User: The target is a RelE/StbE family mRNA interferase toxin from the Parcubacteria group: MGRLVSVIYTRKARKDLQKIDRTISKRIVETIKRYTEEDPLKNAKQLKEPFEGLYRYRIGDYRAIFGYNDSGKIIIITIITIKHRRKVYKN

The starting minibinder is: NEEKEEAIDVLEVLVEMLEEGEIDPETLFRMLREMIRRAEKAGYEGIARIIFSFYLYIKRKFQ

Predicted complex (target, then binder):
């Protein structure tokens, strides 16, 4: 039996989505929903110190940074920011 | 690299919080100093250096 998973978008994350083409942002939101419905951490990478507690999904040319909280009865996924890959750090 | 890009993404969230008044400059400086200490303690010198560069940038901007 799977536990309840709740996905919350912060104000910053919502602003980030508004700056992205509507078709692409819809795809990002739908992909995040799909990732969280099966196993929220399966498609995630955990960030290193000092960003303990933060994770990243990669969605095409974008990444979503999110917080993960597992209280035992419910898992809360908090999307903090959604960014396009920076060209300067591509290599 | 990818880890540096992720660090910058998180740091940019903190800047937006500062600009919107969700956090004050002194609190942010304290957070950044602690983050540098934690990264150094964990041996992640590249990440620590990025955070330190960011700290100096913000400190100069808000002094």
């Amino acid at each position: 039996m799977g536990r309840l998973v709740s996905v919350i978008y912060t104000r910053k994350a919502r602003k980030d989505l508004q700056k992205i083409d509507r078709t692409i942002s819809k795809r990002i939101v739908e992909t995040i929903k799909r990732y969280t419905e099966e196993d929220p951490l399966k498609n995630a990478k955990q960030l290193k110190e000092p960003f303990e507690g933060l994770y990243r999904y990669r969605i095409g040319d974008y990444r979503a940074i999110f917080g993960y909280n597992d209280s035992g009865k419910i898992i809360i996924i908090t999307i903090i920011t959604i960014k396009h890959r920076r060209k300067v750090y591509k290599n | 690299n990818e880890e540096k890009e992720e660090a910058i993404d998180v740091l940019e969230v903190l800047v937006e919080m500062l600009e919107e008044g969700e956090i004050d400059p002194e609190t942010l400086f304290r957070m950044l100093r602690e983050m540098i200490r934690r990264a150094e303690k964990a041996g992640y010198e590249g990440i620590a250096r990025i955070i330190f560069s960011f700290y100096l940038y913000i400190k100069r901007k808000f002094q």

Where do they meet?

Model: Binder helix 1 lies across the target's strands, pairing acidic side chains with target Lys45, Arg56 and Arg63, among others. Nonpolar residues from all three binder helices gather around the target's Pro50–Phe51 loop. All structures and effects of edits here are computed, not measured.

User: Taking that binder as the parent sequence, which way would p.Glu6Arg/p.Ala7Leu/p.Met35Asp/p.Arg38Glu move binding?

Model: Sharply downward, by prediction, leaving no reliable pose. Binder Glu6 pairs with target Lys45 and Arg56, and binder Arg38 with target Glu49 and Glu52. Reversing both charges probably brings repulsion, though the other edits, beside target Phe51, could also contribute.

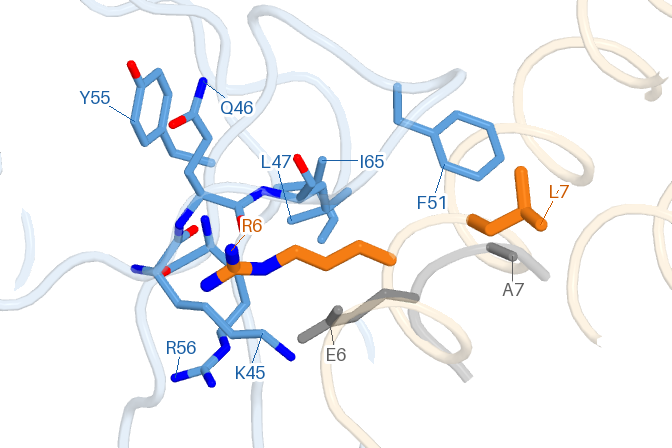
Edits p.Glu6Arg/p.Ala7Leu, laid onto the earlier pose near target Lys45, Phe51 and Arg56, with old side chains gray, new ones orange and target residues blue. Throughout, dashed lines are the polar contacts of just the one model drawn; the text counts only contacts that most of the models share.

User: Rate p.Asp9Met as a modification to binding.

Model: Beneficial, the prediction says. Methionine gives up a salt bridge to target Arg63 but lies against target Arg63, Ile65, Thr81 and Lys83, suggesting that covering this patch outweighs pairing charges. This design becomes the parent sequence.

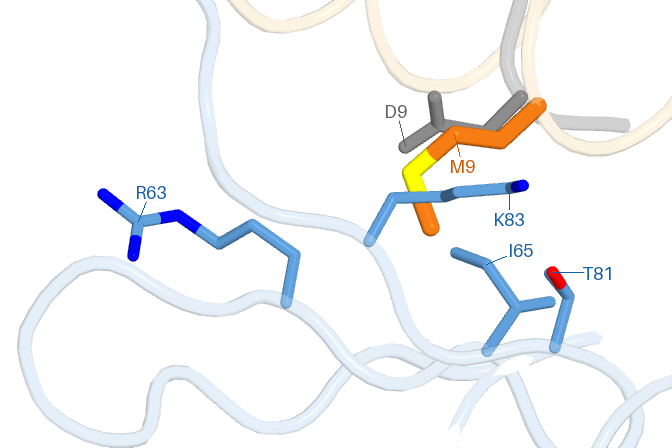
Edit p.Asp9Met with target Arg63, Ile65, Thr81 and Lys83.

User: Your verdict on p.Glu3Asp: help, hindrance or neither?

Model: A predicted help, and it carries forward. The shorter acid keeps its salt bridge to target Lys48 and adds one to target Lys45, plausibly explaining the gain.

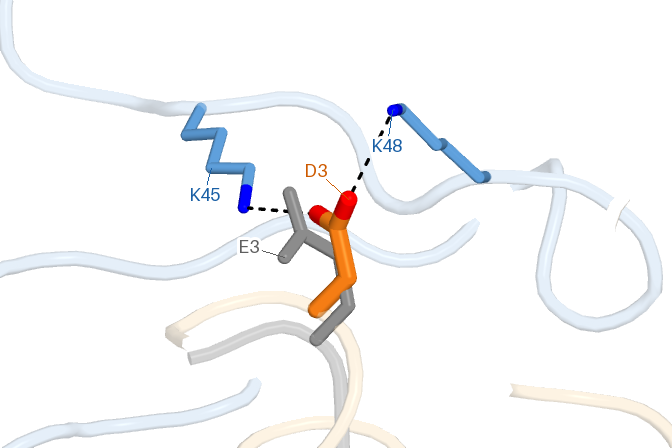
Edit p.Glu3Asp with target Lys45 and Lys48.

User: Could p.Ile51Arg give a tighter hold?

Model: No, a much looser one is predicted, with no dependable placement. Isoleucine reaches from helix 3 to target Pro50 and Phe51, a nonpolar cluster where burying a charge is probably costly.

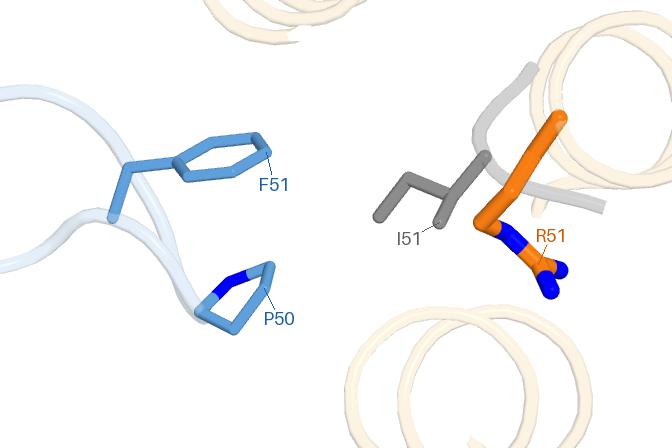
Edit p.Ile51Arg with target Pro50 and Phe51.

User: In what direction, if any, would p.Met9Val move binding?

Model: Far downward, as modelled. Valine still touches target Lys83 but loses target Arg63, Ile65 and Thr81. Being nonpolar seems insufficient without methionine's reach.

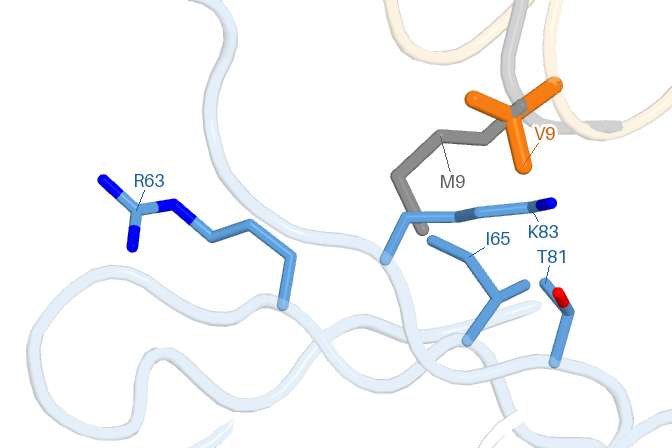
Edit p.Met9Val with target Arg63, Ile65, Thr81 and Lys83.

User: How would you rate p.Glu16Phe?

Model: Beneficial in the prediction, so it joins the parent sequence. Salt bridges to target Lys12 and Lys15 give way to a ring resting against both and target Arg11. Their long carbon stems likely offer a good packing surface.

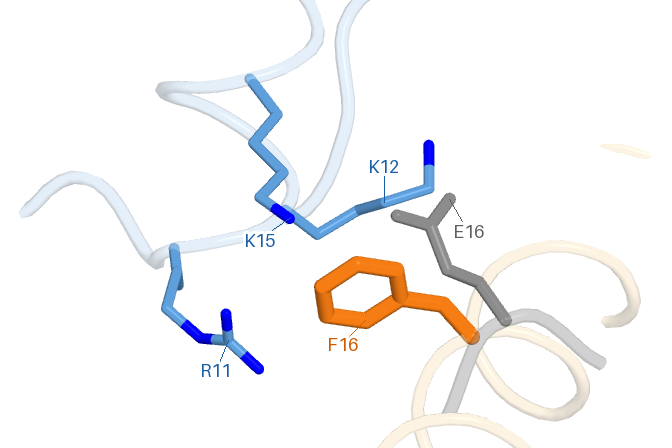
Edit p.Glu16Phe with target Arg11, Lys12 and Lys15.

User: Is p.Met35Leu a help, a hindrance or neither?

Model: Neither, by prediction, so methionine stays. Both side chains contact target Pro50 and Phe51 from helix 2, and their similar nonpolar bulk apparently serves equally.

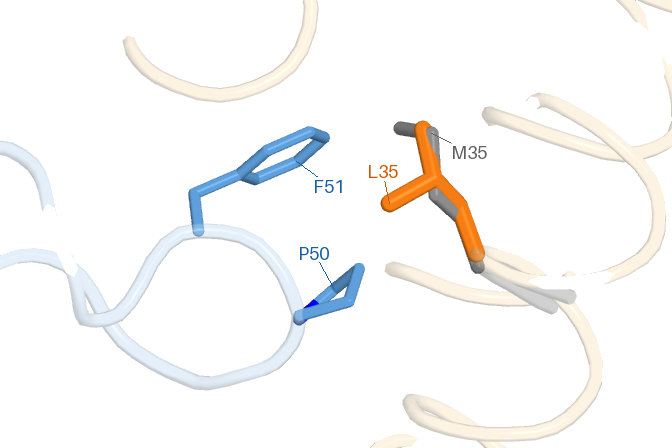
Edit p.Met35Leu with target Pro50 and Phe51.

User: Could p.Val10Ile/p.Val13Ala/p.Phe29Leu/p.Lys59Arg tighten the hold?

Model: Yes, a tighter hold is predicted, and all four carry forward. Binder Ile10 keeps target Phe51 and Leu54 and adds target Ile65, while binder Ala13 only grazes target Ile80 and Thr81, where valine sits snugly. Binder positions 29 and 59 make no lasting target contact. No single edit can take the credit.

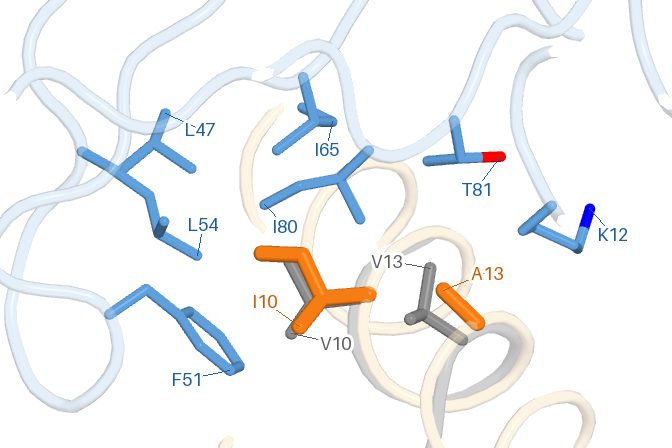
Edits p.Val10Ile/p.Val13Ala with target Phe51, Leu54, Ile65, Ile80 and Thr81.

User: Which way would p.Glu2Phe/p.Phe16Tyr/p.Glu20Val/p.Arg38Leu move binding?

Model: Steeply downward, as computed. Salt bridges vanish from binder position 2 to target Lys45 and Arg56, from 20 to target Arg11, and from 38 to target Glu49 and Glu52. Binder Asp3 loses its bridges too. Binder Phe2 instead meets target Lys48 and Phe51, while Tyr16 keeps phenylalanine's contacts. Lost charge pairing is a plausible collective cause.

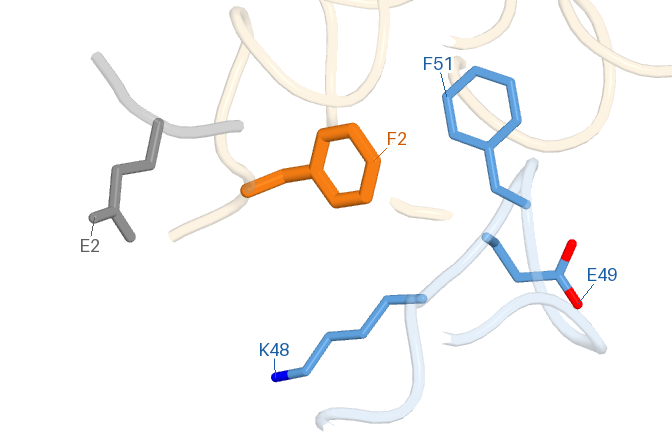
Edit p.Glu2Phe near target Lys48, Glu49 and Phe51, with the old binder laid onto the new pose.

User: Rate p.Ile8Tyr for binding.

Model: Neutral, by prediction, and it is not kept. Although on helix 1, neither side chain steadily engages the target, so the ring probably has little to offer.

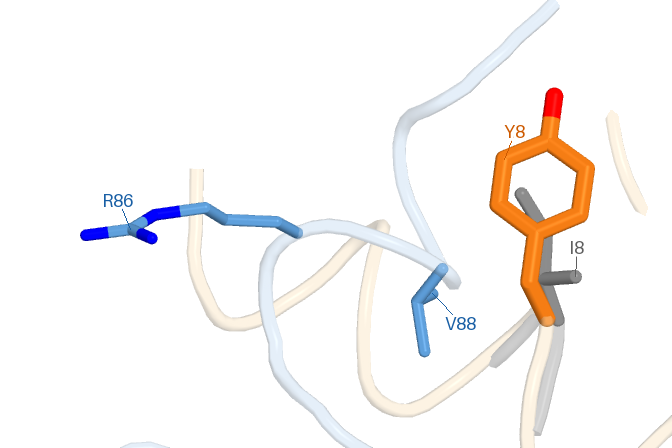
Edit p.Ile8Tyr with target Arg86 and Val88.

User: What is your verdict on p.Met31Leu?

Model: Neither help nor hindrance is predicted. This helix 2 position stays off the interface with either residue, and the parent sequence stands.

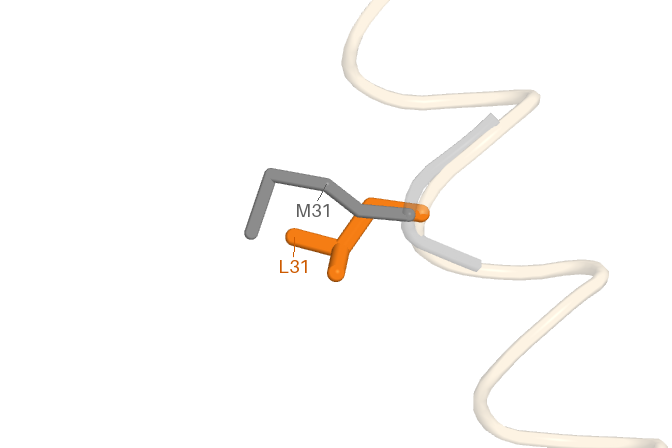
Edit p.Met31Leu, with no target residue close enough to draw.

User: Could p.Ala7Val give a tighter hold?

Model: No, a looser one is expected. Both residues touch target Phe51, while binder Glu2 loses its bridge to target Lys45. Valine's branching may crowd this spot or suit the helix less, but the contacts don't settle it.

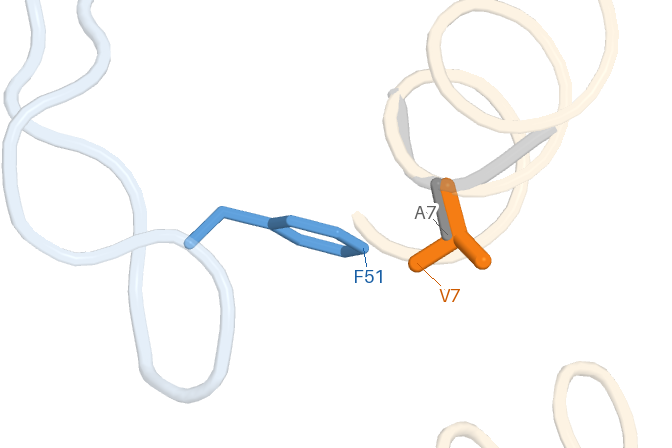
Edit p.Ala7Val with target Phe51.

User: In what direction would p.Met9Gly move binding?

Model: Far downward, in the prediction. Glycine merely brushes target Thr81 and abandons target Arg63, Ile65 and Lys83. Binder Glu2 and Asp3 also lose their bridges to target Lys45. Reach again seems essential, and glycine may loosen the helix.

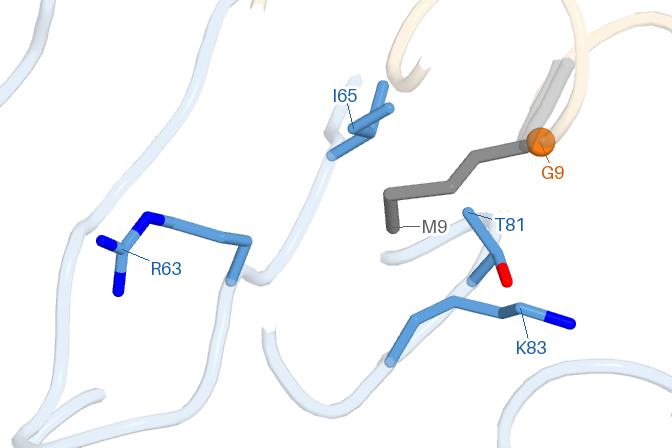
Edit p.Met9Gly with target Arg63, Ile65, Thr81 and Lys83.

User: Rate p.Ile8Met/p.Met35Phe/p.Ala39Leu/p.Ile51Gln.

Model: Very harmful, as predicted, and the design finds no trustworthy docking position. In the parent sequence, Met35, Ala39 and Ile51 surround target Pro50. Extra bulk and a polar glutamine may spoil that fit, though their effects cannot be separated.

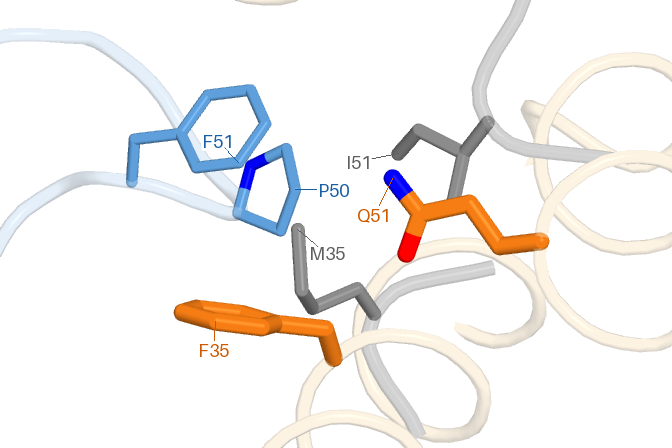
Edits p.Met35Phe/p.Ile51Gln with target Pro50 and Phe51.

User: Does p.Glu6Asp/p.Phe16Asp/p.Met35Leu/p.Ala39Gly help, hinder or do neither?

Model: It is predicted to hinder greatly. Binder Asp6 keeps its salt bridges but no longer reaches target Ile65. Binder Asp16 trades packing against target Arg11 and Lys15 for bridges to target Lys12 and Lys83, and binder Gly39 scarcely meets target Pro50. Since p.Met35Leu alone looks neutral, thinner packing at the other three is the likelier cause.

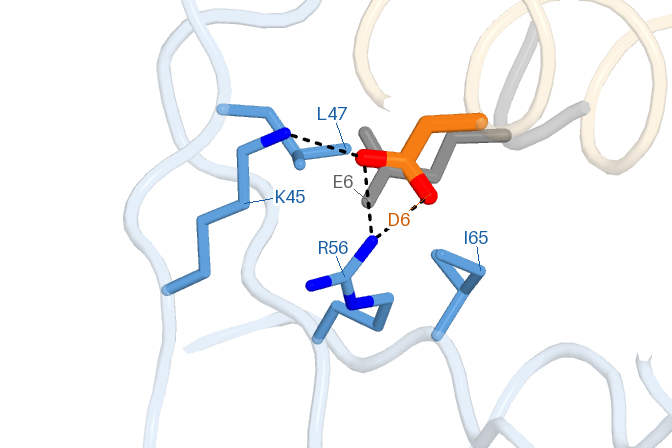
Edit p.Glu6Asp with target Lys45, Leu47, Arg56 and Ile65.

User: Could p.Glu6Lys tighten the hold?

Model: No, the modelled hold is far looser, and the pose becomes uncertain. Glutamate pairs with target Lys45 and Arg56, which would probably repel lysine. That fits the earlier design carrying arginine here.

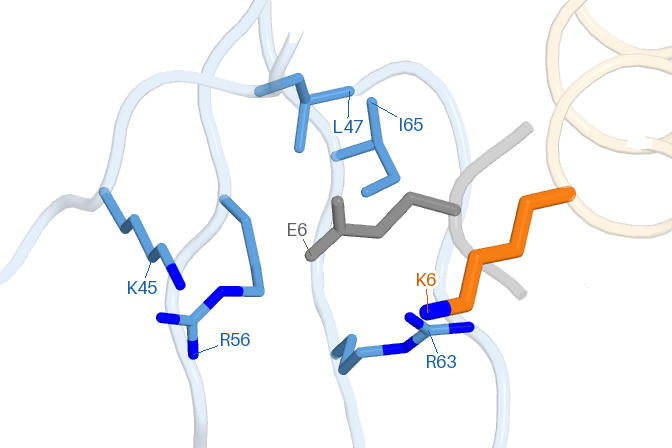
Edit p.Glu6Lys with target Lys45, Leu47, Arg56 and Ile65.

User: Which way, if any, would p.Arg38Lys move binding?

Model: Predicted binding stays about level, so arginine remains. Lysine loses the bridge to target Glu49 but still pairs with target Glu52 and rests on target Pro50, which apparently suffices.

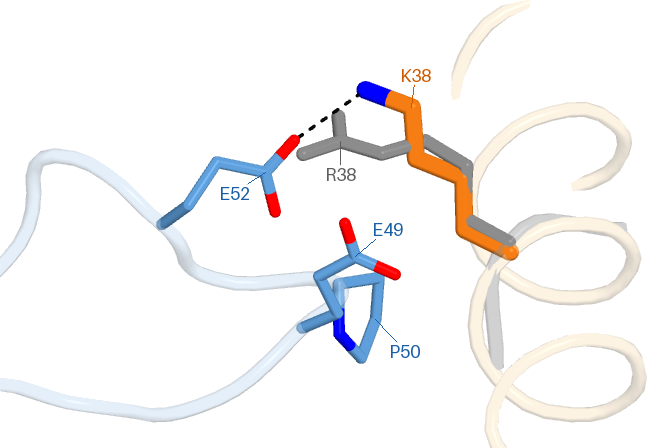
Edit p.Arg38Lys with target Glu49, Pro50 and Glu52.

User: Which design comes out best overall?

Model: The one carrying p.Glu3Asp/p.Asp9Met/p.Val10Ile/p.Val13Ala/p.Glu16Phe/p.Phe29Leu/p.Lys59Arg, with a confidently modelled interface and far better predicted binding than the start. Its sequence is: NEDKEEAIMILEALVFMLEEGEIDPETLLRMLREMIRRAEKAGYEGIARIIFSFYLYIRRKFQ

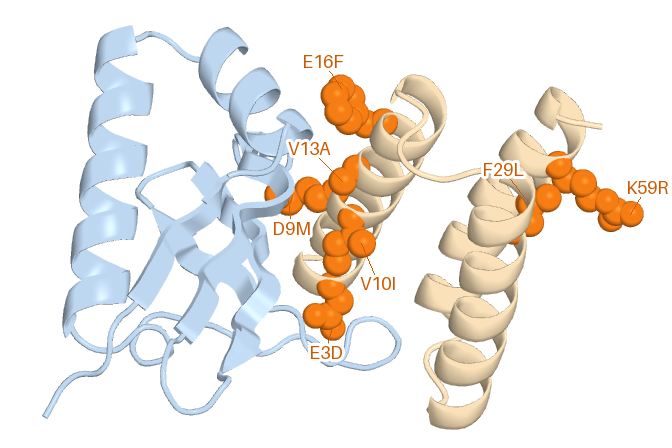
The whole final complex, target pale blue and binder pale orange, with side chains that differ from the start as orange spheres.

User: What does this target want from a binder?

Model: The predictions favor acids at binder positions 2, 3 and 6, facing target Lys45, Lys48 and Arg56, with aspartate preferred at 3. Further along helix 1 they favor packing: long, flexible methionine at 9, a branched nonpolar residue at 10, and phenylalanine at 16 against target Arg11, Lys12 and Lys15.

Around target Pro50 and Phe51, they favor a close nonpolar fit, with binder alanines at 7 and 39, methionine or leucine at 35 and isoleucine at 51, plus arginine or lysine at 38 for target Glu52. Evidence for binder positions 2, 10 and 39 comes only from contacts and combined edits.

They argue against a positive charge at binder position 6 or 51, a short side chain at 9, and even valine's modest bulk at 7.